# Mutating a minibinder against a sigma-70 family sigma factor

The target is a sigma-70 family RNA polymerase sigma factor from Cyclobacteriaceae.

Target sequence: MQDLQNSREFENPFSFSKDNGHLADDASIWNLFKSGNESAFIKIYESNFDRLYAYGLRITKDKDLVKDSIQDLFIELRKGRNNLGNTDNIKFYLFKCLKRKIIKESGKWYSNLEDINDNYFFSFNFSHEHHLINRQIDEEQVMKLDLAVKKLSPRKKEVIYYFFYEGLSYQQIQEIMGLENIKSARNLIYKALDFLREVLK

Starting binder: MRRRFRERARKFAEALRRRLGDSQDDATLGLIFFLFAKFYPEAEDDEEAVQKIVDALSGFLTEEQIEAFREVLRE

Predicted starting complex, target first:
């Protein structure tokens, strides 16, 4: 039914070029899913599982928690599909849902809201994400960047990840990080970059 | 075609390092190489890849740096 529809395109929301019907419109696939199309649901799940798993592991080291949270997320999406809002960015929608779910489940285990607020965890490095492609690009320079990234606060790591790795807009970053306004998102990115510049020279 | 892609990527990275390495901080350079690695394999051509990098860094690159990217593409 939707067997050849755009599995490659869900992996890269920054599709560059082609107008030749190669692109899948997230809004269209989302609407099919909401209307009950099981092939659309399976496509969304299959196209996003690895990305969600990797994302969840940036927020918590508990692999079982991440897997369980993803399963619960998709169960809830499928169960409530008739009442879901619209989206034109499925990756971002799922990131928000998964982050909320993981943080909620972690709070149950810590039983201390101060620990959640004060000791937020986020891990990320640039070189680990692109090892496959780039033996011939200046890997040393990216590895230097990763050493500096390790020294960022969790919130600064998170914003750098969203902006440079995932390509989220300032508005999307403001939403997923719960920032006061779009200016706050931009300022956090600038502060993170300034820190990286100081560490590297 | 992977061999030709790797050779193009190497040449582009060398030219980029040559034009930008003298005037850039290491953090900005690291981000540039990361974004190049991210976008180049999926781009239809070099110009498309550079435009994506420029878009991602538009608030952080000078006009001189942006022009250096475009010059590398035109050879």
């Amino acid at each position: 039914m939707q067997d050849l529809q755009n599995s490659r395109e869900f992996e890269n929301p920054f599709s560059f070029s082609k107008d030749n019907g190669h692109l899948a419109d997230d809004a269209s696939i989302w609407n099919l899913f909401k209307s009950g199309n099981e092939s659309a649901f399976i496509k969304i799940y299959e196209s996003n599982f690895d990305r969600l798993y990797a994302y969840g592991l940036r927020i918590t080291k508990d692999k079982d928690l991440v897997k369980d949270s993803i399963q619960d997320l998709f169960i809830e999406l499928r169960k409530g599909r008739n009442n879901l809002g619209n989206t034109d960015n499925i990756k971002f929608y799922l990131f928000k849902c998964l982050k909320r779910k993981i943080i909620k489940e972690s709070g149950k285990w810590y039983s201390n809201l101060e620990d959640i607020n004060d000791n937020y965890f986020f891990s990320f490095n640039f070189s680990h994400e692109h090892h496959l492609i780039n033996r011939q690009i200046d890997e040393e320079q990216v590895m230097k960047l990763d050493l500096a990234v390790k020294k960022l606060s969790p919130r600064k790591k998170e914003v750098i990840y969203y902006f440079f790795y995932e390509g989220l807009s300032y508005q999307q970053i403001q939403e997923i990080m719960g920032l006061e306004n779009i200016k706050s998102a931009r300022n956090l990115i600038y502060k993170a970059l300034d820190f990286l510049r100081e560490v590297l020279k | 075609m992977r061999r030709r892609f790797r050779e193009r990527a190497r040449k582009f990275a060398e030219a980029l390092r040559r034009r930008l390495g003298d005037s850039q901080d290491d953090a900005t350079l690291g981000l540039i190489f990361f974004l190049f690695a991210k976008f180049y394999p999926e781009a239809e051509d070099d110009e498309e890849a550079v435009q994506k990098i420029v878009d991602a860094l538009s608030g952080f690159l000078t006009e001189e740096q942006i022009e250096a990217f475009r010059e590398v593409l035109r050879e």

Every structure and binding outcome here is computed; none is measured.

## Alanine 27 to valine, phenylalanine 33 to glutamine, glycine 59 to aspartate

In binder helix 2, Ala27 rests against target Leu196 and Arg197, and Phe33 against target Ile137, Asp138 and Gln141. Loop residue Gly59 grazes target Tyr190.

Together, these mutations increase predicted affinity, and the candidate becomes the parent. Val27 keeps alanine's partners, Gln33 loses Gln141, and Asp59 hydrogen-bonds to target Tyr170. Fuller hydrophobic packing and the new bond may both help.

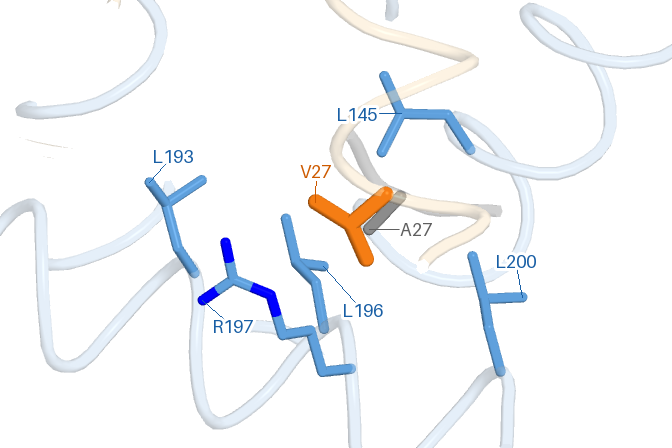
Alanine 27 (gray) to valine (orange), with target residues including Leu145, Leu196 and Arg197 in blue. Here and below, any dashes link polar atoms that lie close in one sampled model; the text counts only contacts that most of the models share.

## Alanine 9 to glutamine, proline 41 to glutamine

Binder Ala9, in helix 1, contacts target Ile137, while Pro41 in helix 2 brushes target Gln136.

Predicted affinity is diminished versus the parent, which stays. Both glutamines make only glancing contact, and binder Lys38 and Leu57 lose their holds on target Tyr165 and Phe164, possibly explaining the decline.

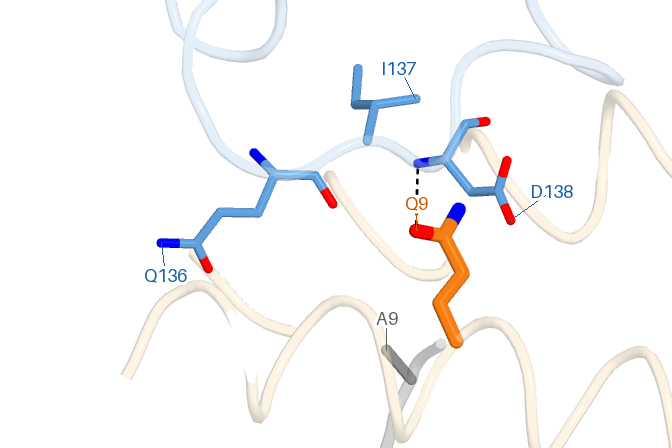
Alanine 9 to glutamine, beside target Gln136, Ile137 and Asp138.

## Leucine 31 to tryptophan, alanine 37 to phenylalanine

Along binder helix 2, Leu31 nestles among target Phe126, Leu145 and Phe164, and Ala37 meets target Ile133.

Built from the parent, this candidate is predicted to be much the weaker binder. No reliable complex emerges. Tryptophan may be too large for leucine's hydrophobic pocket, though Phe37 could also contribute.

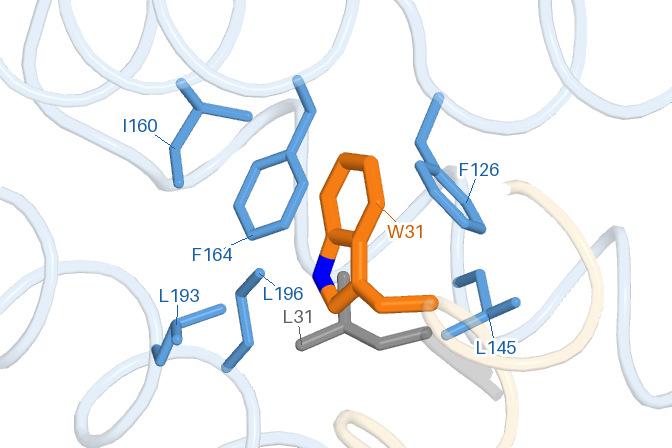
Leucine 31 to tryptophan, among target Phe126, Leu145 and Phe164.

## Alanine 9 to glutamine, alanine 13 to arginine

In binder helix 1, Ala9 touches target Ile137, while Ala13 has no consistent partner.

This candidate is expected to surpass the parent in binding, and replaces it. Gln9 keeps Ile137 and hydrogen-bonds to the backbone of target Asp138, whose side chain forms a salt bridge with Arg13. Since Gln9 also appears in an earlier losing candidate, its companion mutation seems to matter.

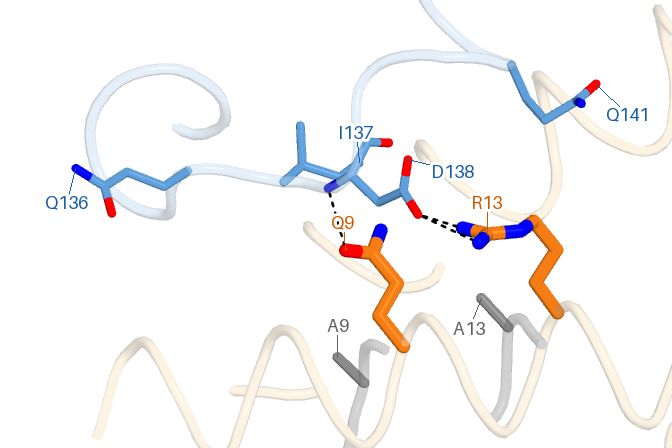
Alanine 9 to glutamine and alanine 13 to arginine, near target Ile137 and Asp138.

## Glutamine 9 to tyrosine, alanine 37 to arginine

Binder Gln9 and Ala37 both lean on target Ile137, and Gln9 bonds to the target's Asp138 backbone.

With these mutations, the complex is predicted to form more readily, so both carry forward. Tyr9 only skims target Gln141, but Arg37 retains Ile137 and adds a salt bridge to target Glu139. Binder Gln33 gains hydrogen bonds to target Gln141 and Val142. This polar network plausibly supplies the gain.

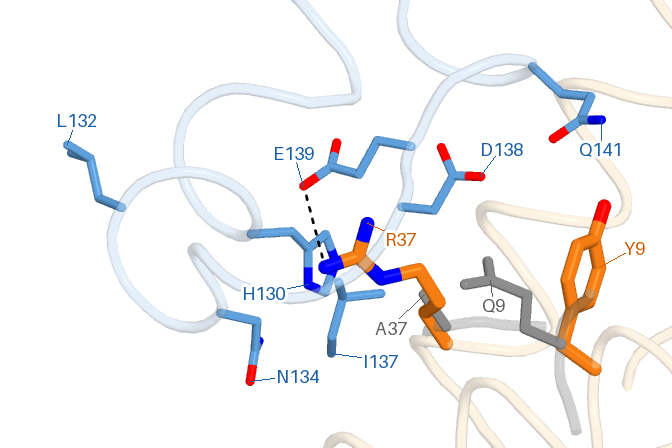
Alanine 37 to arginine and glutamine 9 to tyrosine, near target Ile137, Glu139 and Gln141.

## Leucine 35 to tryptophan, lysine 38 to glutamate, leucine 57 to glutamate

Binder Leu35 grazes target Phe164, and Leu57 in helix 3 presses against it. Binder Lys38 hydrogen-bonds to the target backbone at Phe164 and Tyr165.

Swap these in and predicted binding ends up far weaker, with no dependable placement. Glutamate cannot donate lysine's hydrogen bonds, and a charge beside Phe164 is probably costly.

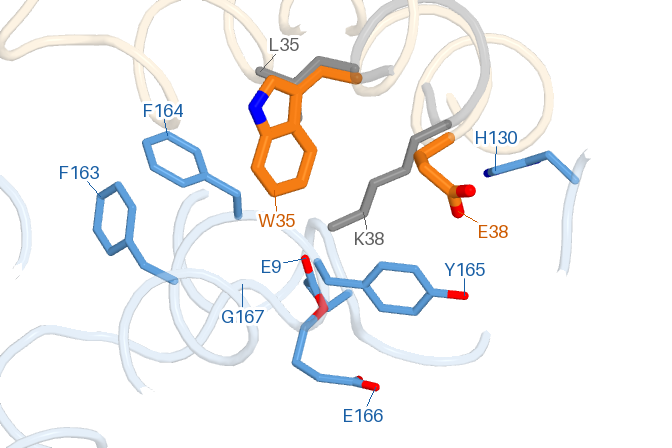
Lysine 38 to glutamate and leucine 35 to tryptophan, overlaid on the earlier pose near target Phe164 and Tyr165.

## Leucine 35 to arginine, arginine 37 to lysine, lysine 52 to arginine

Binder Leu35 borders target Phe164, Arg37 pairs with target Glu139, and Lys52 in helix 3 lacks a steady contact.

These mutations sharply decrease predicted affinity. The binder shifts, with Arg35 bonding to the target's Phe163 backbone, Lys37 meeting target Ile133, and Arg52 remaining unengaged. The new bond apparently cannot offset the lost salt bridge and rearranged interface.

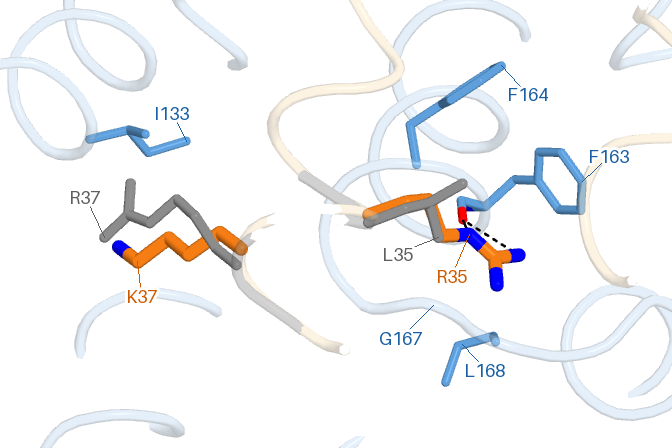
Arginine 37 to lysine and leucine 35 to arginine near target Ile133 and Phe163, with the old binder overlaid on the new pose.

## Aspartate 26 to tryptophan, threonine 28 to asparagine

Early in binder helix 2, Asp26 forms a salt bridge with target Lys144 and touches Leu200. Binder Thr28 hydrogen-bonds to target Arg197.

Modelled affinity is greatly diminished versus the parent. Asn28 preserves the bond, but Trp26 lies against target Gln141, the binder moves, and its Gln33 loses bonds to the target backbone. Replacing a paired charge with bulk is a likely cause.

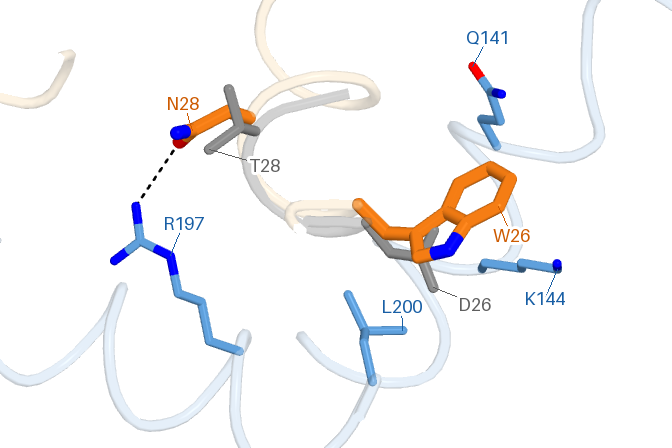
Aspartate 26 to tryptophan and threonine 28 to asparagine, near target Gln141, Lys144 and Arg197.

## Arginine 2 to alanine, arginine 6 to tyrosine, leucine 35 to phenylalanine

In binder helix 1, Arg2 contacts target Gln136 and Arg6 bonds to its backbone. Binder Leu35 brushes target Phe164.

The resulting candidate is predicted to bind more weakly than the parent. Tyr6 and, faintly, Ala2 reach target Ile137, while Phe35 settles against Phe164. The added packing may not repay the hydrogen bonds lost at binder positions 6 and 38.

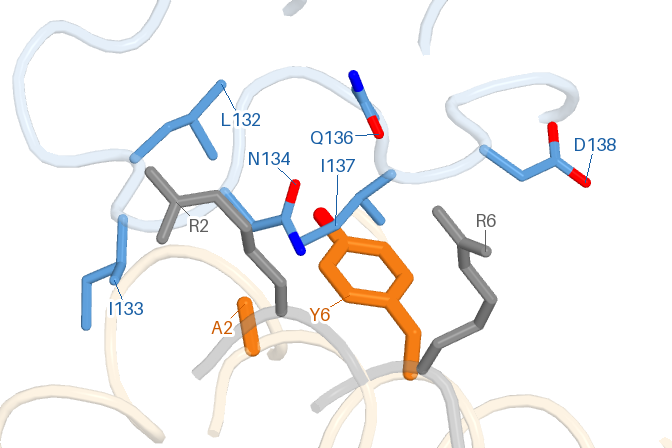
Arginine 6 to tyrosine and arginine 2 to alanine, near target Gln136 and Ile137.

## Aspartate 26 to lysine, phenylalanine 34 to arginine

Binder Asp26 pairs with target Lys144, and Phe34 in helix 2 sits against target Phe126 and Tyr165.

This candidate is expected to fall far short of the parent, and has no convincing docked arrangement. Lys26 could repel Lys144, while Arg34 would put charge into an aromatic cluster.

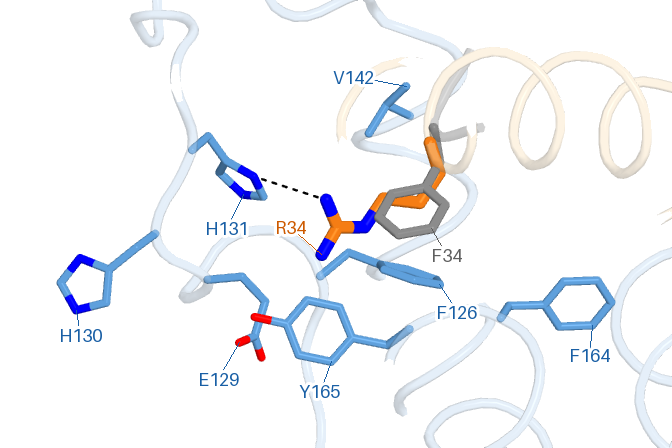
Phenylalanine 34 to arginine, among target Phe126, Phe164 and Tyr165.

## Glutamine 33 to phenylalanine, arginine 37 to alanine

Binder Gln33 hydrogen-bonds to target Asp138, Gln141 and Val142, beside Arg37's salt bridge to target Glu139.

After these mutations, the modelled complex forms less readily. The binder repositions, leaving Phe33 against target Val142 and Ala37 just reaching target His131 and Leu132. Neither side chain can hydrogen-bond, suggesting that this stretch rewards polar partners.

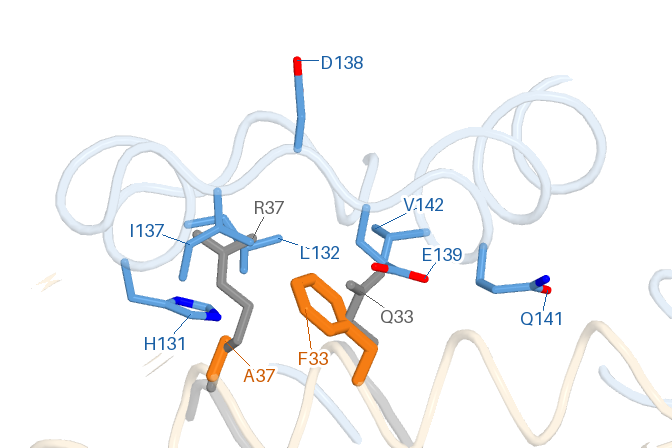
Glutamine 33 to phenylalanine and arginine 37 to alanine, near target Glu139, Gln141 and Val142.

## Arginine 2 to aspartate, aspartate 25 to asparagine, leucine 31 to phenylalanine

Binder Arg2 touches target Gln136, loop residue Asp25 forms a salt bridge with target Arg197, and Leu31 fills its hydrophobic pocket.

Make these swaps and predicted binding ends up much weaker, without a trustworthy pose. Neutralizing Asp25 and crowding the pocket are both plausible causes.

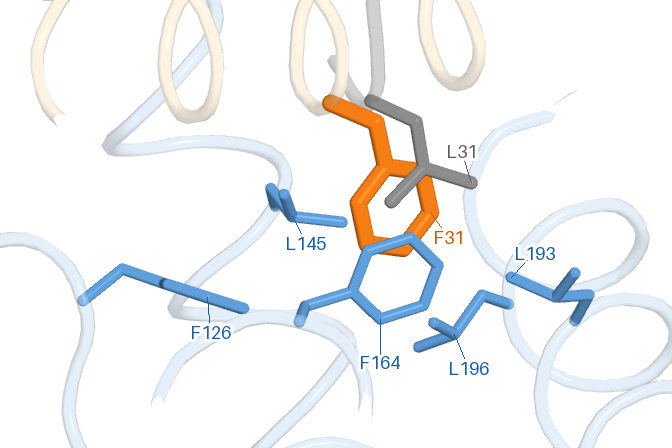
Leucine 31 to phenylalanine, among target Phe126, Leu145 and Phe164.

## Phenylalanine 5 to lysine, aspartate 25 to serine, valine 27 to phenylalanine

Binder Phe5 in helix 1 contacts target Ile137, Asp25 pairs with target Arg197, and Val27 fits among target Leu145, Leu196 and Arg197.

These mutations greatly decrease computed affinity, leaving the binder's position unresolved. Phe27 may overfill valine's space, while the other changes would remove hydrophobic packing and a salt bridge.

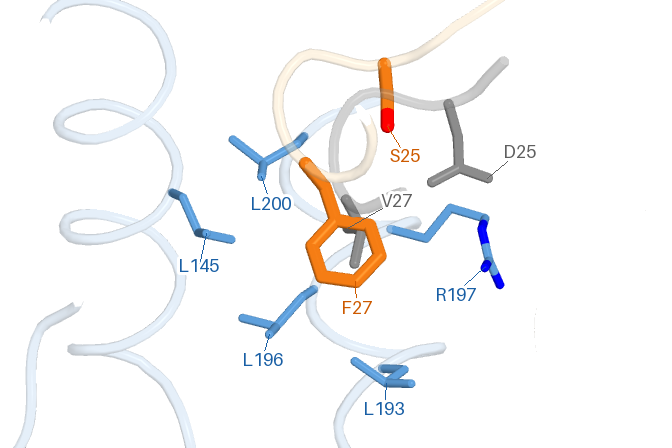
Valine 27 to phenylalanine and aspartate 25 to serine, near target Leu145, Leu196 and Arg197.

## Leucine 31 to tyrosine, phenylalanine 39 to tryptophan

Binder Leu31 contacts target Phe126, Leu145 and Phe164. Further along helix 2, Phe39 has no regular partner.

Predicted affinity is severely diminished versus the parent, and no credible complex appears. Every candidate with an aromatic residue at 31 has fared this way, suggesting a size limit, although none changes that position alone.

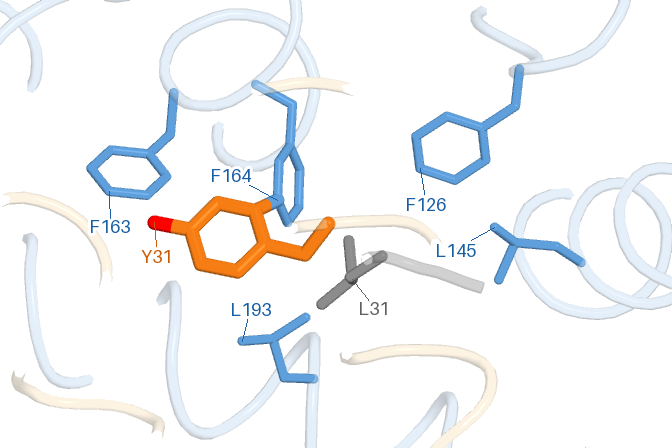
Leucine 31 to tyrosine, among target Phe126, Leu145 and Phe164.

## Aspartate 26 to lysine, arginine 37 to isoleucine

Binder Asp26 and Arg37 form salt bridges with target Lys144 and Glu139, respectively.

Compared with its parent, this candidate is the weaker predicted binder. Both bridges vanish as it shifts, which probably explains the decline. Lys26 skims target Gln141 and Leu200, and Ile37 meets target Leu132 and Ile137. A complex still forms with Lys26, hinting that Arg34 contributes to the earlier, larger loss.

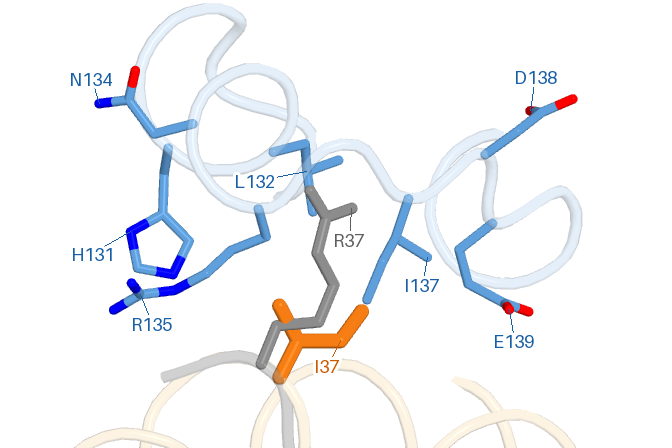
Arginine 37 to isoleucine, near target Leu132, Ile137 and Glu139.

## Phenylalanine 39 to tryptophan, alanine 56 to proline

Binder Phe39 lacks a stable contact, and Ala56 in helix 3 lightly touches target Phe163 and Phe164.

Given these mutations, the candidate is expected to bind better than the parent, and succeeds it. In a shifted pose, Trp39 hydrogen-bonds to the target's Phe164 backbone and lies against Glu166 and Gly167. Pro56 meets target Phe14 and Phe164, and binder Phe34 and Leu35 also close onto Phe164. Enclosing that ring probably helps, and the result points to Tyr31 as the earlier Trp39 candidate's problem.

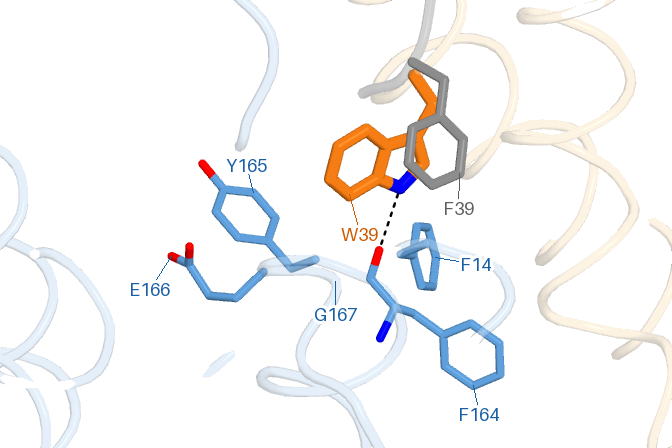
Phenylalanine 39 to tryptophan near target Phe164, Glu166 and Gly167, with the old binder overlaid on the new pose.

## Lysine 38 to glutamate, glutamine 51 to methionine

Binder Lys38 now rests on target Tyr165, while Gln51 in helix 3 has no persistent partner.

With these changes, the complex is predicted to form less readily. Neither new residue engages the target, and binder Trp39 loses its contacts, although Arg13 regains its bridge to target Asp138. Glu38 may be unwelcome near the target's acidic Glu166.

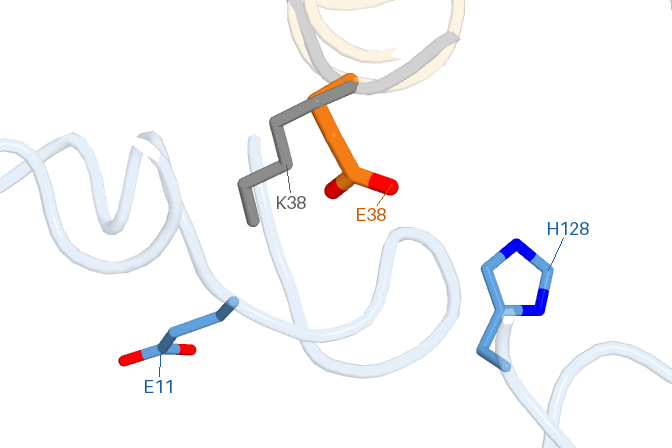
Lysine 38 to glutamate with target Glu11 and His128, the old binder overlaid on the new pose.

## What this target wants from a binder

The best design is the candidate that adds Trp39 and Pro56 to the retained Tyr9, Arg13, Val27, Gln33, Arg37 and Asp59. Its predicted binding is far better than the starting design's, with a confidently modelled interface.

Final sequence: MRRRFRERYRKFREALRRRLGDSQDDVTLGLIQFLFRKWYPEAEDDEEAVQKIVDPLSDFLTEEQIEAFREVLRE

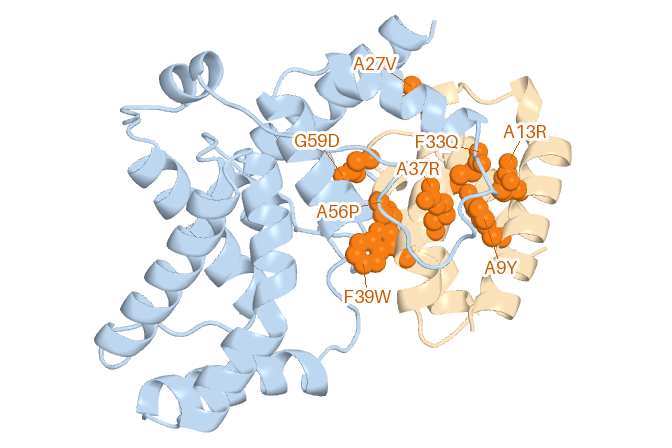
The final complex, with the target pale blue, the binder pale orange and side chains that differ from the start as orange spheres.

The predictions favor a hydrophobic face on binder helix 2, with compact Val27 and Leu31 and aromatic Phe34 covering target Phe126, Leu145, Phe164 and Leu196. Binder Leu35, Trp39, Pro56 and Leu57 surround target Phe164, while binder Phe60 covers target Phe163, Ile189, Tyr190 and Leu193.

Around this core, they favor complementary charges: binder Asp25, Asp26 and Arg37 opposite target Arg197, Lys144 and Glu139, respectively. Binder Tyr9, Thr28 and Asp59 add hydrogen bonds, and Lys38 rests against target Tyr165.

They disfavor aromatics at binder positions 27 and 31, charges at 34, 35 and 57, glutamate at 38, and loss of those flanking salt bridges. Because the mutations always come in groups, each of these preferences is an inference, best supported where it recurs, at positions 26, 31 and 37.